A tryptophan, set in a loop among other aromatic residues, is the most distinctive feature of this site on a STAS/SEC14 domain-containing protein from Pseudomonadota. The helices nearby mix hydrophobic side chains with arginines. The binder is a 90-residue minibinder that meets the site with its first and third helices and a pair of strands.

Target sequence: MPKNEIAEIIFKETTTANDLFCQFDDQNGVLLLDVKKPFTEEDFETIAAIIDPYFASRGELKGVILHAKKFPYWNGHANRQQYLNFARNNHFKFRKAAFSMDGFFIKIIARIARGRVHPEIKLFKYDQIAKAQSWILFK

Starting binder: DDDEDRRQALAAAEILLIAAETRGNPRVEARLRAYLRSGGEAEPAPLPPDRITFEIDGETIDVSGAQLSPYQRRFVALLRDVYQELRRSQ

A model of the two together, with the target as the first chain:
Amino acid sequence: MPKNEIAEIIFKETTTANDLFCQFDDQNGVLLLDVKKPFTEEDFETIAAIIDPYFASRGELKGVILHAKKFPYWNGHANRQQYLNFARNNHFKFRKAAFSMDGFFIKIIARIARGRVHPEIKLFKYDQIAKAQSWILFK
Amino acid sequence: DDDEDRRQALAAAEILLIAAETRGNPRVEARLRAYLRSGGEAEPAPLPPDRITFEIDGETIDVSGAQLSPYQRRFVALLRDVYQELRRSQ
């Protein structure tokens, strides 16, 4: 099958309650993290509970999409450490990482980080979740 | 504002530190940790007003045409130092 065909869009931006911070396509191993407010420790535990069993049984996830209005999304020092520790412990579990967000610093970080972390990195605009998903699945 | 730019710059530097730690580059790690200890306040070398470009592993990073805030300028100076250390490590 050609890998360049447009994939059916699995993830949707929610228009209601912000309880859906995380969506997982377990068939393809694609995780969407929708950062509407700073993640709590319980949120990171929920995300790990998705990633770890998949990685243990199926191996590397195809990708993660970090969708956020701006970089960064932590609030205070302790929350920053939770995000950083999560990244340190999990970055090697993904083949691709899409950043669906706008901003000056993320443009630079994405360019510098390319080839320096395990996942292939690509920046997409905030409104480009579908393009990010297609990139993860078919390129 | 300055507080938001500082917060974003420190967050960006922490991400770069993770990358440096993964690759095992102690000189880059040391530079990033010094920047973080200073709270993004380290005094950088003056930057040209028009164009700021770096080449890292054959990739060109071009921060051109932007009017940089003080914390943005300090962060770009950090990038220059990191780039120089990466060149030495090759």

All structures here are computed, and every effect on binding is a judgment from a predicted interface, not a measurement.

## Design 1: A12V

A12V leaves predicted affinity about where it is in the starting design. Binder A12, on the first helix, lies against the target's F71, F105 and I109. Valine keeps F105 and I109 but loses F71, and the binder's I15 and L16 come away from I109. The extra bulk seems to rearrange the packing without improving it, so the start remains the running best.

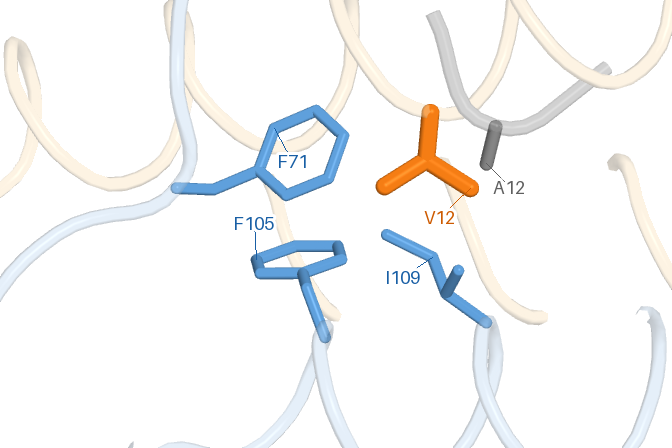
A12V beside target F71, F105 and I109, with the old side chain in gray, the new one in orange and target residues in blue. Here and below, any dashes link polar atoms that lie close in one sampled model; the text follows the consensus of the predictions, so the two can differ.

## Design 2: A11M

With A11M, predicted affinity is essentially unchanged. This first-helix alanine rests on the target's loop aromatics F71 and W74, and methionine touches the same pair. The longer, flexible chain fits but finds no new partner, and it is not kept.

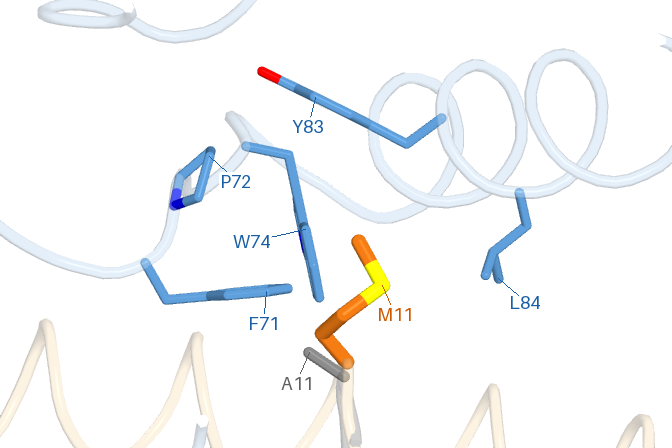
A11M with target F71, P72, W74, Y83 and L84.

## Design 3: E14D

Predicted affinity is higher with E14D. The glutamate, also on the first helix, forms a salt bridge with target R80 and lies against R80 and L84. Aspartate retains the bridge and the L84 contact while adding a hydrogen bond to target W74. Binder E4 and R7 also engage target Y73 and W74 respectively, although binder A9 and A11 lose their aromatic contacts. The shorter acid may bring its carboxylate within better reach of the tryptophan's ring NH. This becomes the running best.

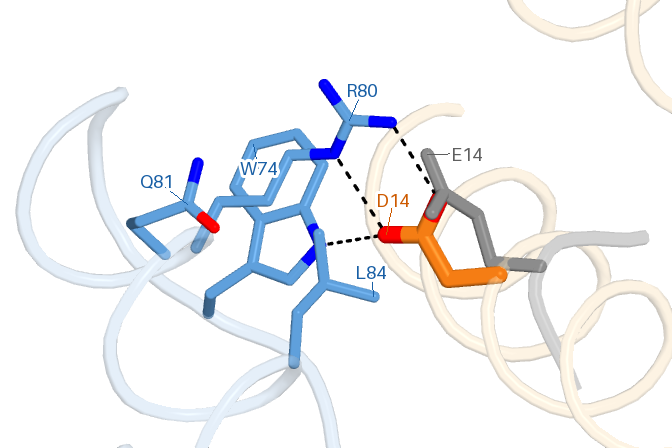
E14D with target W74, R80, Q81 and L84.

## Design 4: Q8M/I18V/L36R

Q8M/I18V/L36R gives higher predicted affinity than the running best. On the first helix, Q8 touches target F71, whereas methionine also reaches K70 and F105, a plausible fit for a nonpolar chain among aromatic rings. Shortening I18 to valine moves its contact from target R88 to L84. On the second helix, L36 grazes target R80, and the arginine replacing it has no stable partner. No single mutation can be credited, and all three are carried forward.

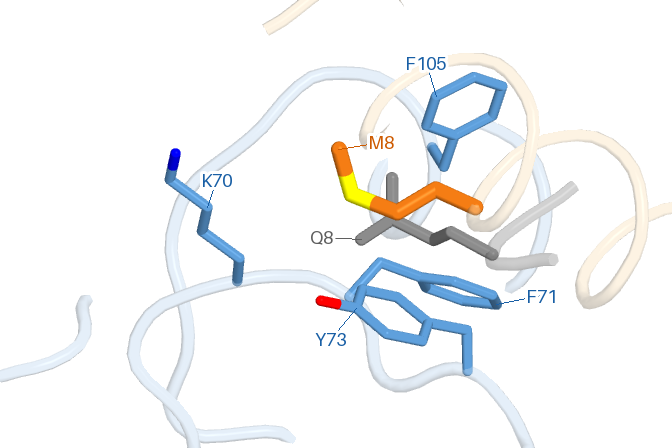
Q8M with target K70, F71, Y73 and F105.

## Design 5: Q72K

Q72K makes no appreciable difference to predicted affinity. Glutamine and lysine both lie against target F104 and F105 from the binder's third helix. The contact probably uses the hydrocarbon stem they share, making the tip unimportant. Glutamine stays.

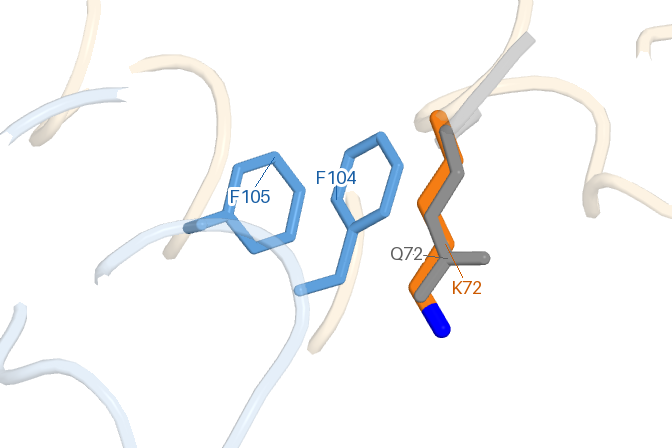
Q72K with target F104 and F105.

## Design 6: I15F

For I15F, predicted affinity is much higher. The isoleucine, midway along the first helix, touches target F71, W74 and I109. Phenylalanine gives up W74, keeps the others and extends to A113 and to F99 on a target strand. The ring appears to fill a hydrophobic recess that isoleucine cannot reach into.

The binder also shifts: its L10 settles against target W74 and R80, and its D14 loses the hydrogen bond to W74. The gain may therefore reflect the new seating as well as the ring itself. I15F joins the running best.

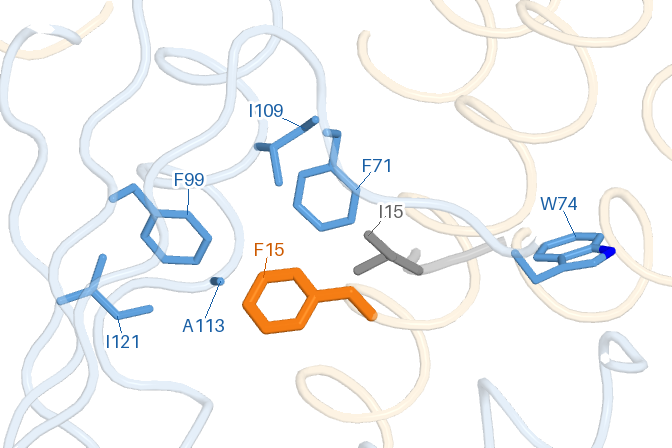
I15F with target F71, W74, F99, I109, A113 and I121.

## Design 7: A11G/R33Y/I56Y

Predicted affinity is much lower for A11G/R33Y/I56Y. In the running best, binder A11 nestles among the target's Y73, W74 and Y83, while glycine only brushes F71 and W74 and may also weaken the helix. On the second helix, R33Y removes a like-charge approach to target R88 but offers no lasting contact. On the first strand, I56Y keeps target R111 and loses I108. Lost hydrophobic packing is a plausible cause, though the mutations cannot be separated. None is kept.

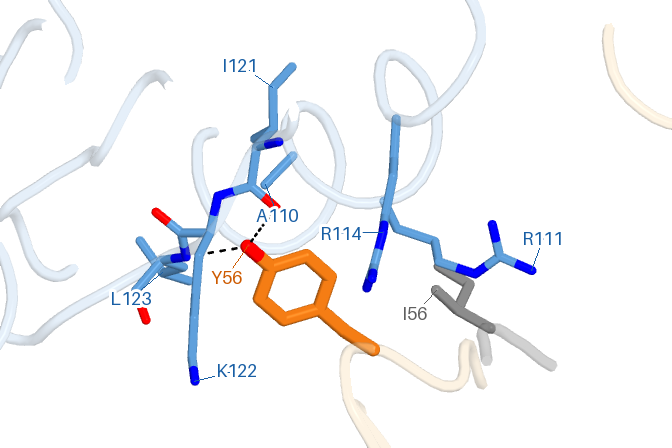
I56Y with target A110, R111, R114, I121, K122 and L123, the old binder overlaid on the new pose.

## Design 8: E21M

E21M has lower predicted affinity than the running best. Binder E21, late in the first helix, forms a salt bridge with target R88. Methionine can lie along that arginine but cannot pair with its charge, and the bridge from binder E59 to target K107 disappears too. This edge of the site seems to prefer an acid, so glutamate remains.

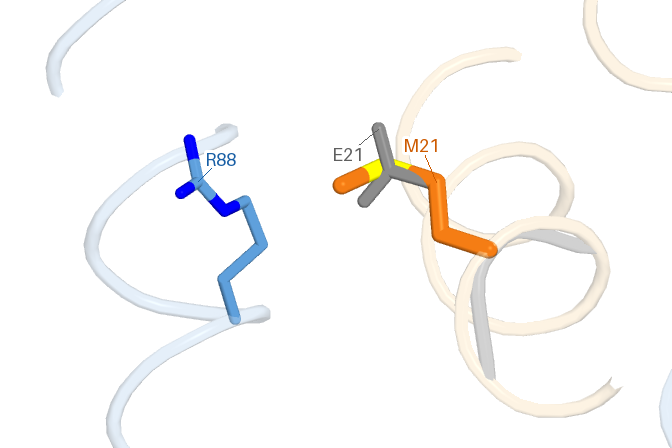
E21M with target R88.

## Design 9: M8K

With M8K, predicted affinity is far lower. Methionine lies against target F71 and F105, while lysine leaves both for K70 and Y73. Its charged tip is probably ill suited to the space between the phenylalanines, and turning away leaves them less covered. Methionine is retained.

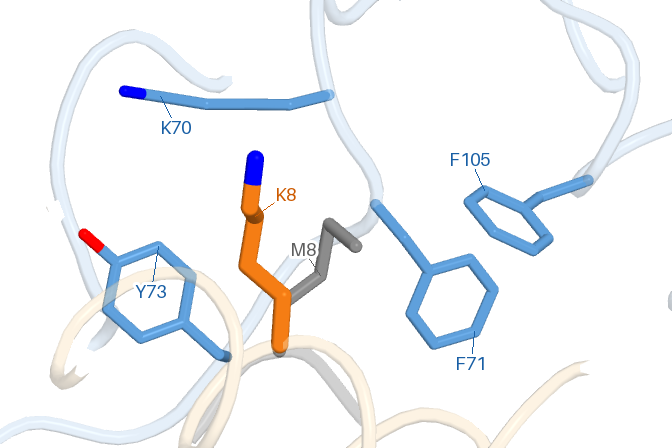
M8K with target K70, F71, Y73 and F105.

## Design 10: R36D

R36D yields much lower predicted affinity. In the current pose, binder R36 reaches from the second helix to lie against target R80, making a backbone hydrogen bond with it and another hydrogen bond with Q81, despite the neighboring positive charges. Aspartate replaces all this with a salt bridge to R80, and binder L10 and A11 lose contact with target R80 and W74 respectively. Arginine's reach and hydrogen bonding appear to be worth more than the charge pair, and it stays.

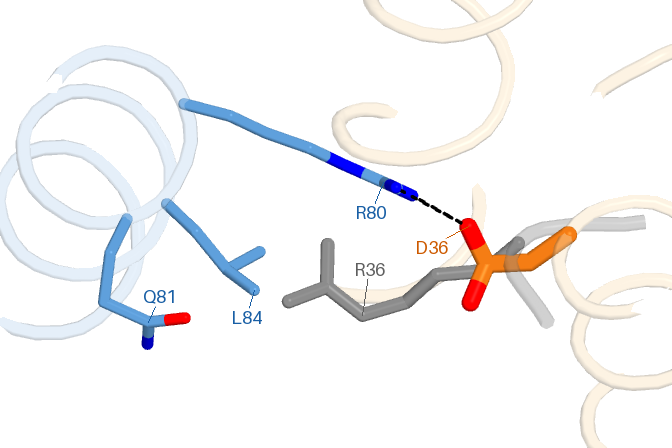
R36D with target R80, Q81 and L84.

## Design 11: A11V/I56A/Y83Q

Predicted affinity for A11V/I56A/Y83Q is far lower than for the running best. Valine at binder position 11 keeps target Y73 and W74 but exchanges target Y83 for F71. I56A removes the strand's packing at that position against target I108 and R111. Changing the binder's own Y83, on the third helix, to glutamine gives up target R111 and I112. The pose shifts as well. Losing large side chains along one target helix could explain the drop, but no mutation is isolated, and the set is dropped.

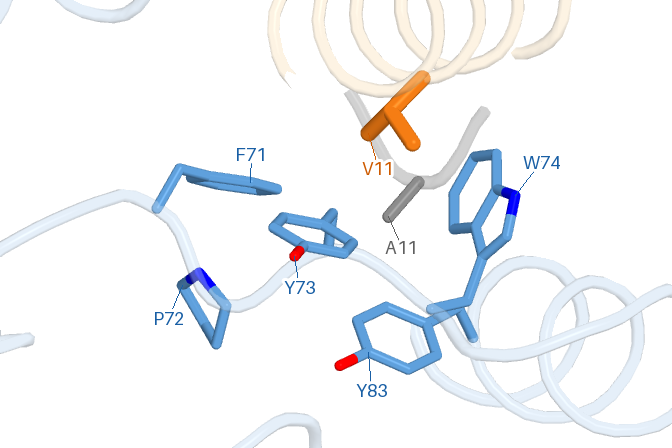
A11V with target F71, P72, Y73, W74 and Y83.

## Design 12: A19G

A19G leaves predicted affinity roughly level. The alanine, on the first helix, touches target A113 and R116, whereas glycine only skims R116 and V117. Binder F15 gains target V117 and binder L16 gains A113, which may make up for the missing methyl group. The running best keeps alanine.

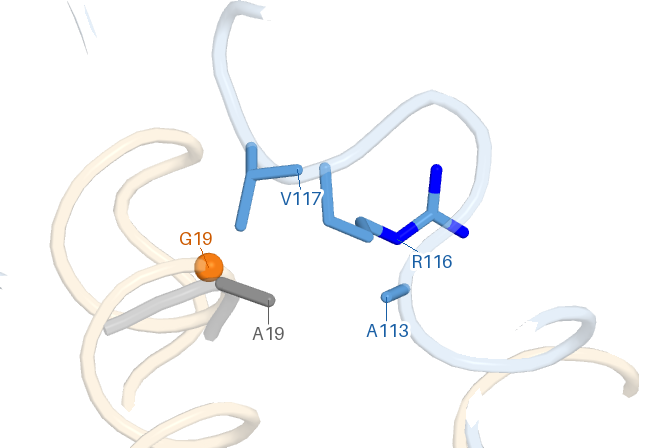
A19G with target A113, R116 and V117.

## Design 13: T22R/E59R/Y83K

T22R/E59R/Y83K comes out with much lower predicted affinity. Binder T22, on the first helix, rests on target R116, while arginine there hardly reaches H91. On the second strand, E59R trades a salt bridge with target K107 for a hydrogen bond to the backbone of R114 and a position near the like-charged R116. Lysine in place of binder Y83 loses target R111 and I112. Adding positive charge against this basic surface probably hurts, as may the lost packing, but their shares are unknown. None carries forward.

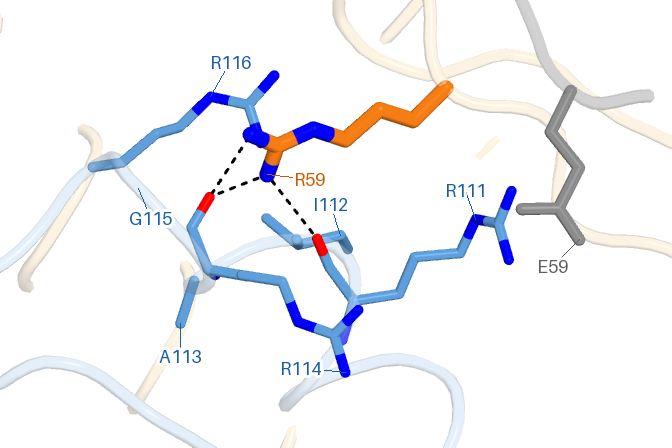
E59R with target R111 through R116, the old binder overlaid on the new pose.

## Design 14: F75Y

With F75Y, predicted affinity is much lower. Binder F75 projects from the third helix onto target F105 and I109, and tyrosine holds only F105. Binder A19 also leaves target A113, and the salt bridges of binder D57 and E59 are lost or rearranged. The added hydroxyl likely finds neither room nor a hydrogen-bond partner on this nonpolar patch. Phenylalanine stays.

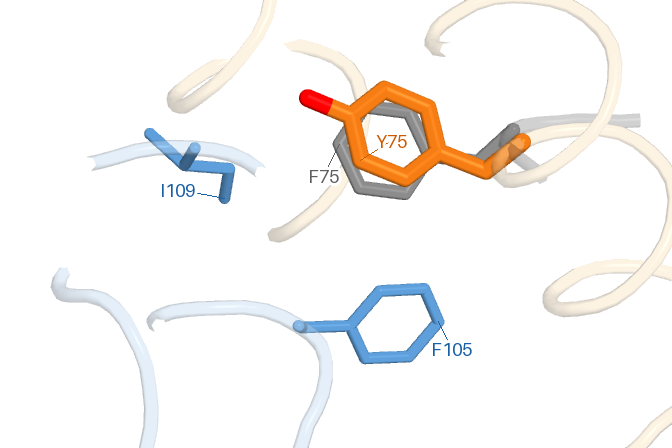
F75Y with target F105 and I109.

## Design 15: M8T/R36I/D57I

Predicted affinity is far lower with M8T/R36I/D57I. Threonine at binder position 8 still touches target F71 and F105, though with a smaller, more polar side chain. Isoleucine at position 36 has only glancing contact with target R80 and lacks arginine's hydrogen bonds. In the loop between the binder's strands, D57I exchanges salt bridges to target R111 and R114 for packing on R116. Any of these could contribute, and the running best is unchanged.

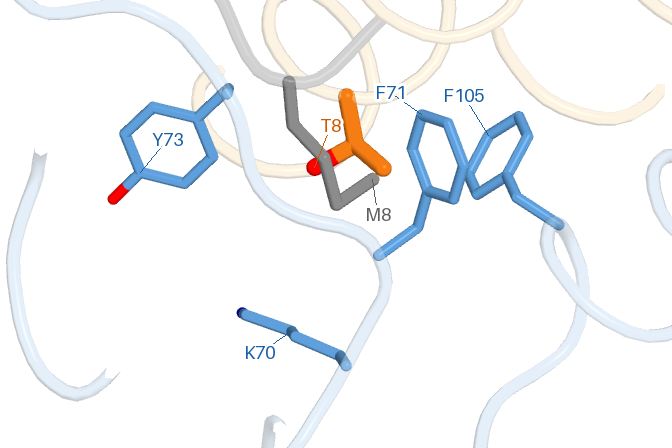
M8T with target K70, F71, Y73 and F105.

## Design 16: R36W

R36W also gives much lower predicted affinity. Tryptophan still lies against target R80 and avoids the like-charge pairing, but the hydrogen bonds to R80 and Q81 vanish. New contacts elsewhere, including a hydrogen bond from binder R7 to target N75, do not compensate. Together with the aspartate result, this suggests that arginine's hydrogen bonding is what counts in this pose. It is retained.

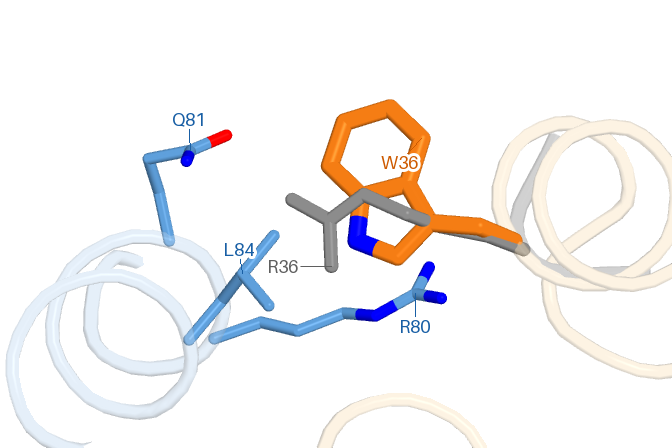
R36W with target R80, Q81 and L84.

## Design 17: A11V/D14E/F75L

For A11V/D14E/F75L, predicted affinity is far lower. Binder V11 touches target F71 and W74 but loses alanine's contacts with target Y73 and Y83. Glutamate at position 14 leaves target L84 to lie on W74 and form a salt bridge with R80. Leucine at position 75 keeps target F105 and, like tyrosine, loses I109. The earlier results at positions 14 and 75 make both suspects, but this design cannot assign the loss. All three mutations are set aside.

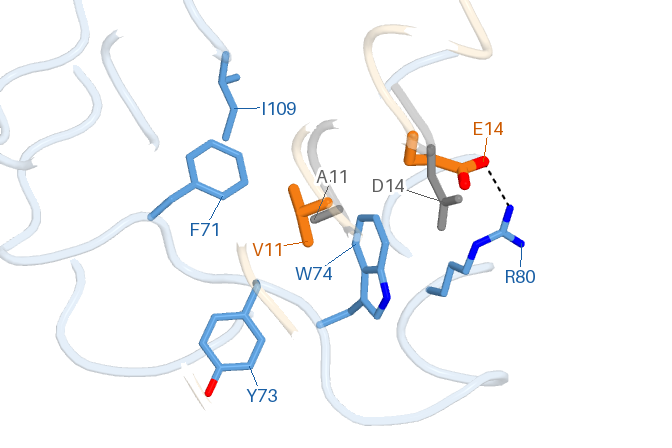
A11V and D14E with target F71, Y73, W74, R80 and I109, the old binder overlaid on the new pose.

## Design 18: E4D

E4D has little effect on predicted affinity. Near the start of the first helix, glutamate forms a salt bridge with target K70 and both packs against and hydrogen-bonds to Y73. The shorter aspartate keeps only the Y73 interactions, while binder M8 gains contact with that ring. The K70 bridge seems dispensable, but nothing is gained, so glutamate remains.

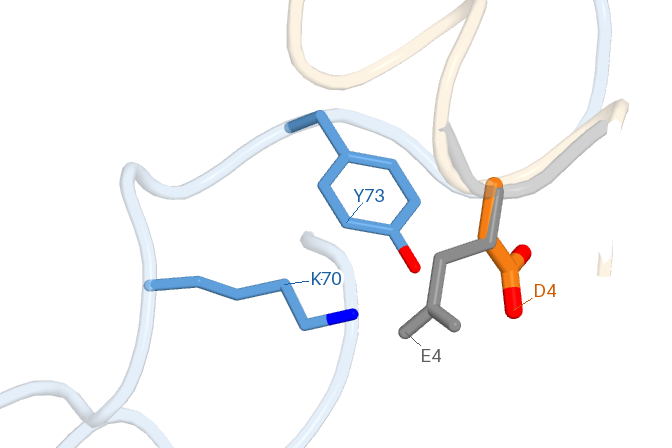
E4D with target K70 and Y73.

## Design 19: A19Y

Predicted affinity is much lower with A19Y. Alanine fits against target A113 and R116, whereas tyrosine touches only R116. The binder shifts, and its L10 comes off target W74 and R80. Since glycine is tolerated here, the likely problem is size: a large ring seems to displace the helix from a close fit. The mutation is not kept.

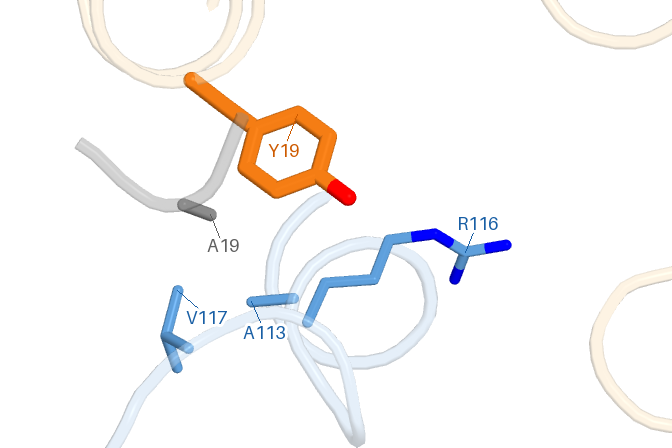
A19Y with target A113, R116 and V117.

## The resulting design

The best design overall is design 6, which carries Q8M/E14D/I15F/I18V/L36R. Its predicted affinity is much higher than that of the start, and its interface is modelled with confidence.

Final binder: DDDEDRRMALAAADFLLVAAETRGNPRVEARLRAYRRSGGEAEPAPLPPDRITFEIDGETIDVSGAQLSPYQRRFVALLRDVYQELRRSQ

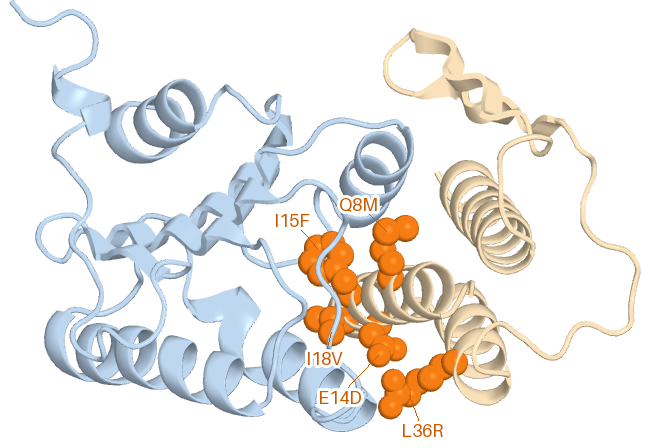
The whole final complex, with the target in pale blue, the binder in pale orange and side chains that differ from the start as orange spheres.

## What the predictions favor

The predictions favor a hydrophobic center covering target F71, F99, F105 and I109. Phenylalanine at binder position 15 reaches toward F99 and gives the largest single gain. Methionine at 8 and phenylalanine at 75 complete the cover, and lysine at 8 or tyrosine at 75 is strongly disfavored. Binder position 19, facing target A113, needs to stay small. Binder I56 and Y83 pack along the target helix bearing I108, R111 and I112 and seem worth preserving, though they are changed only in combinations.

Around the basic rim, the predictions mostly favor acids: glutamate at binder position 21 for target R88, and aspartate over glutamate at 14, as judged before the pose shifts. Binder D57 and E59 also pair with target R111, R114 and K107, with less direct evidence of their value. Position 36 is the exception, where an arginine that hydrogen-bonds to target R80 and Q81 does far better than either an acid or an aromatic.

The single mutations tried at binder positions 4, 11, 12 and 72 change little, although those at 11, 12 and 72 precede the pose shift. The changes to avoid are polar groups in the hydrophobic center, bulk at position 19 and the loss of the polar interactions at 21 and 36.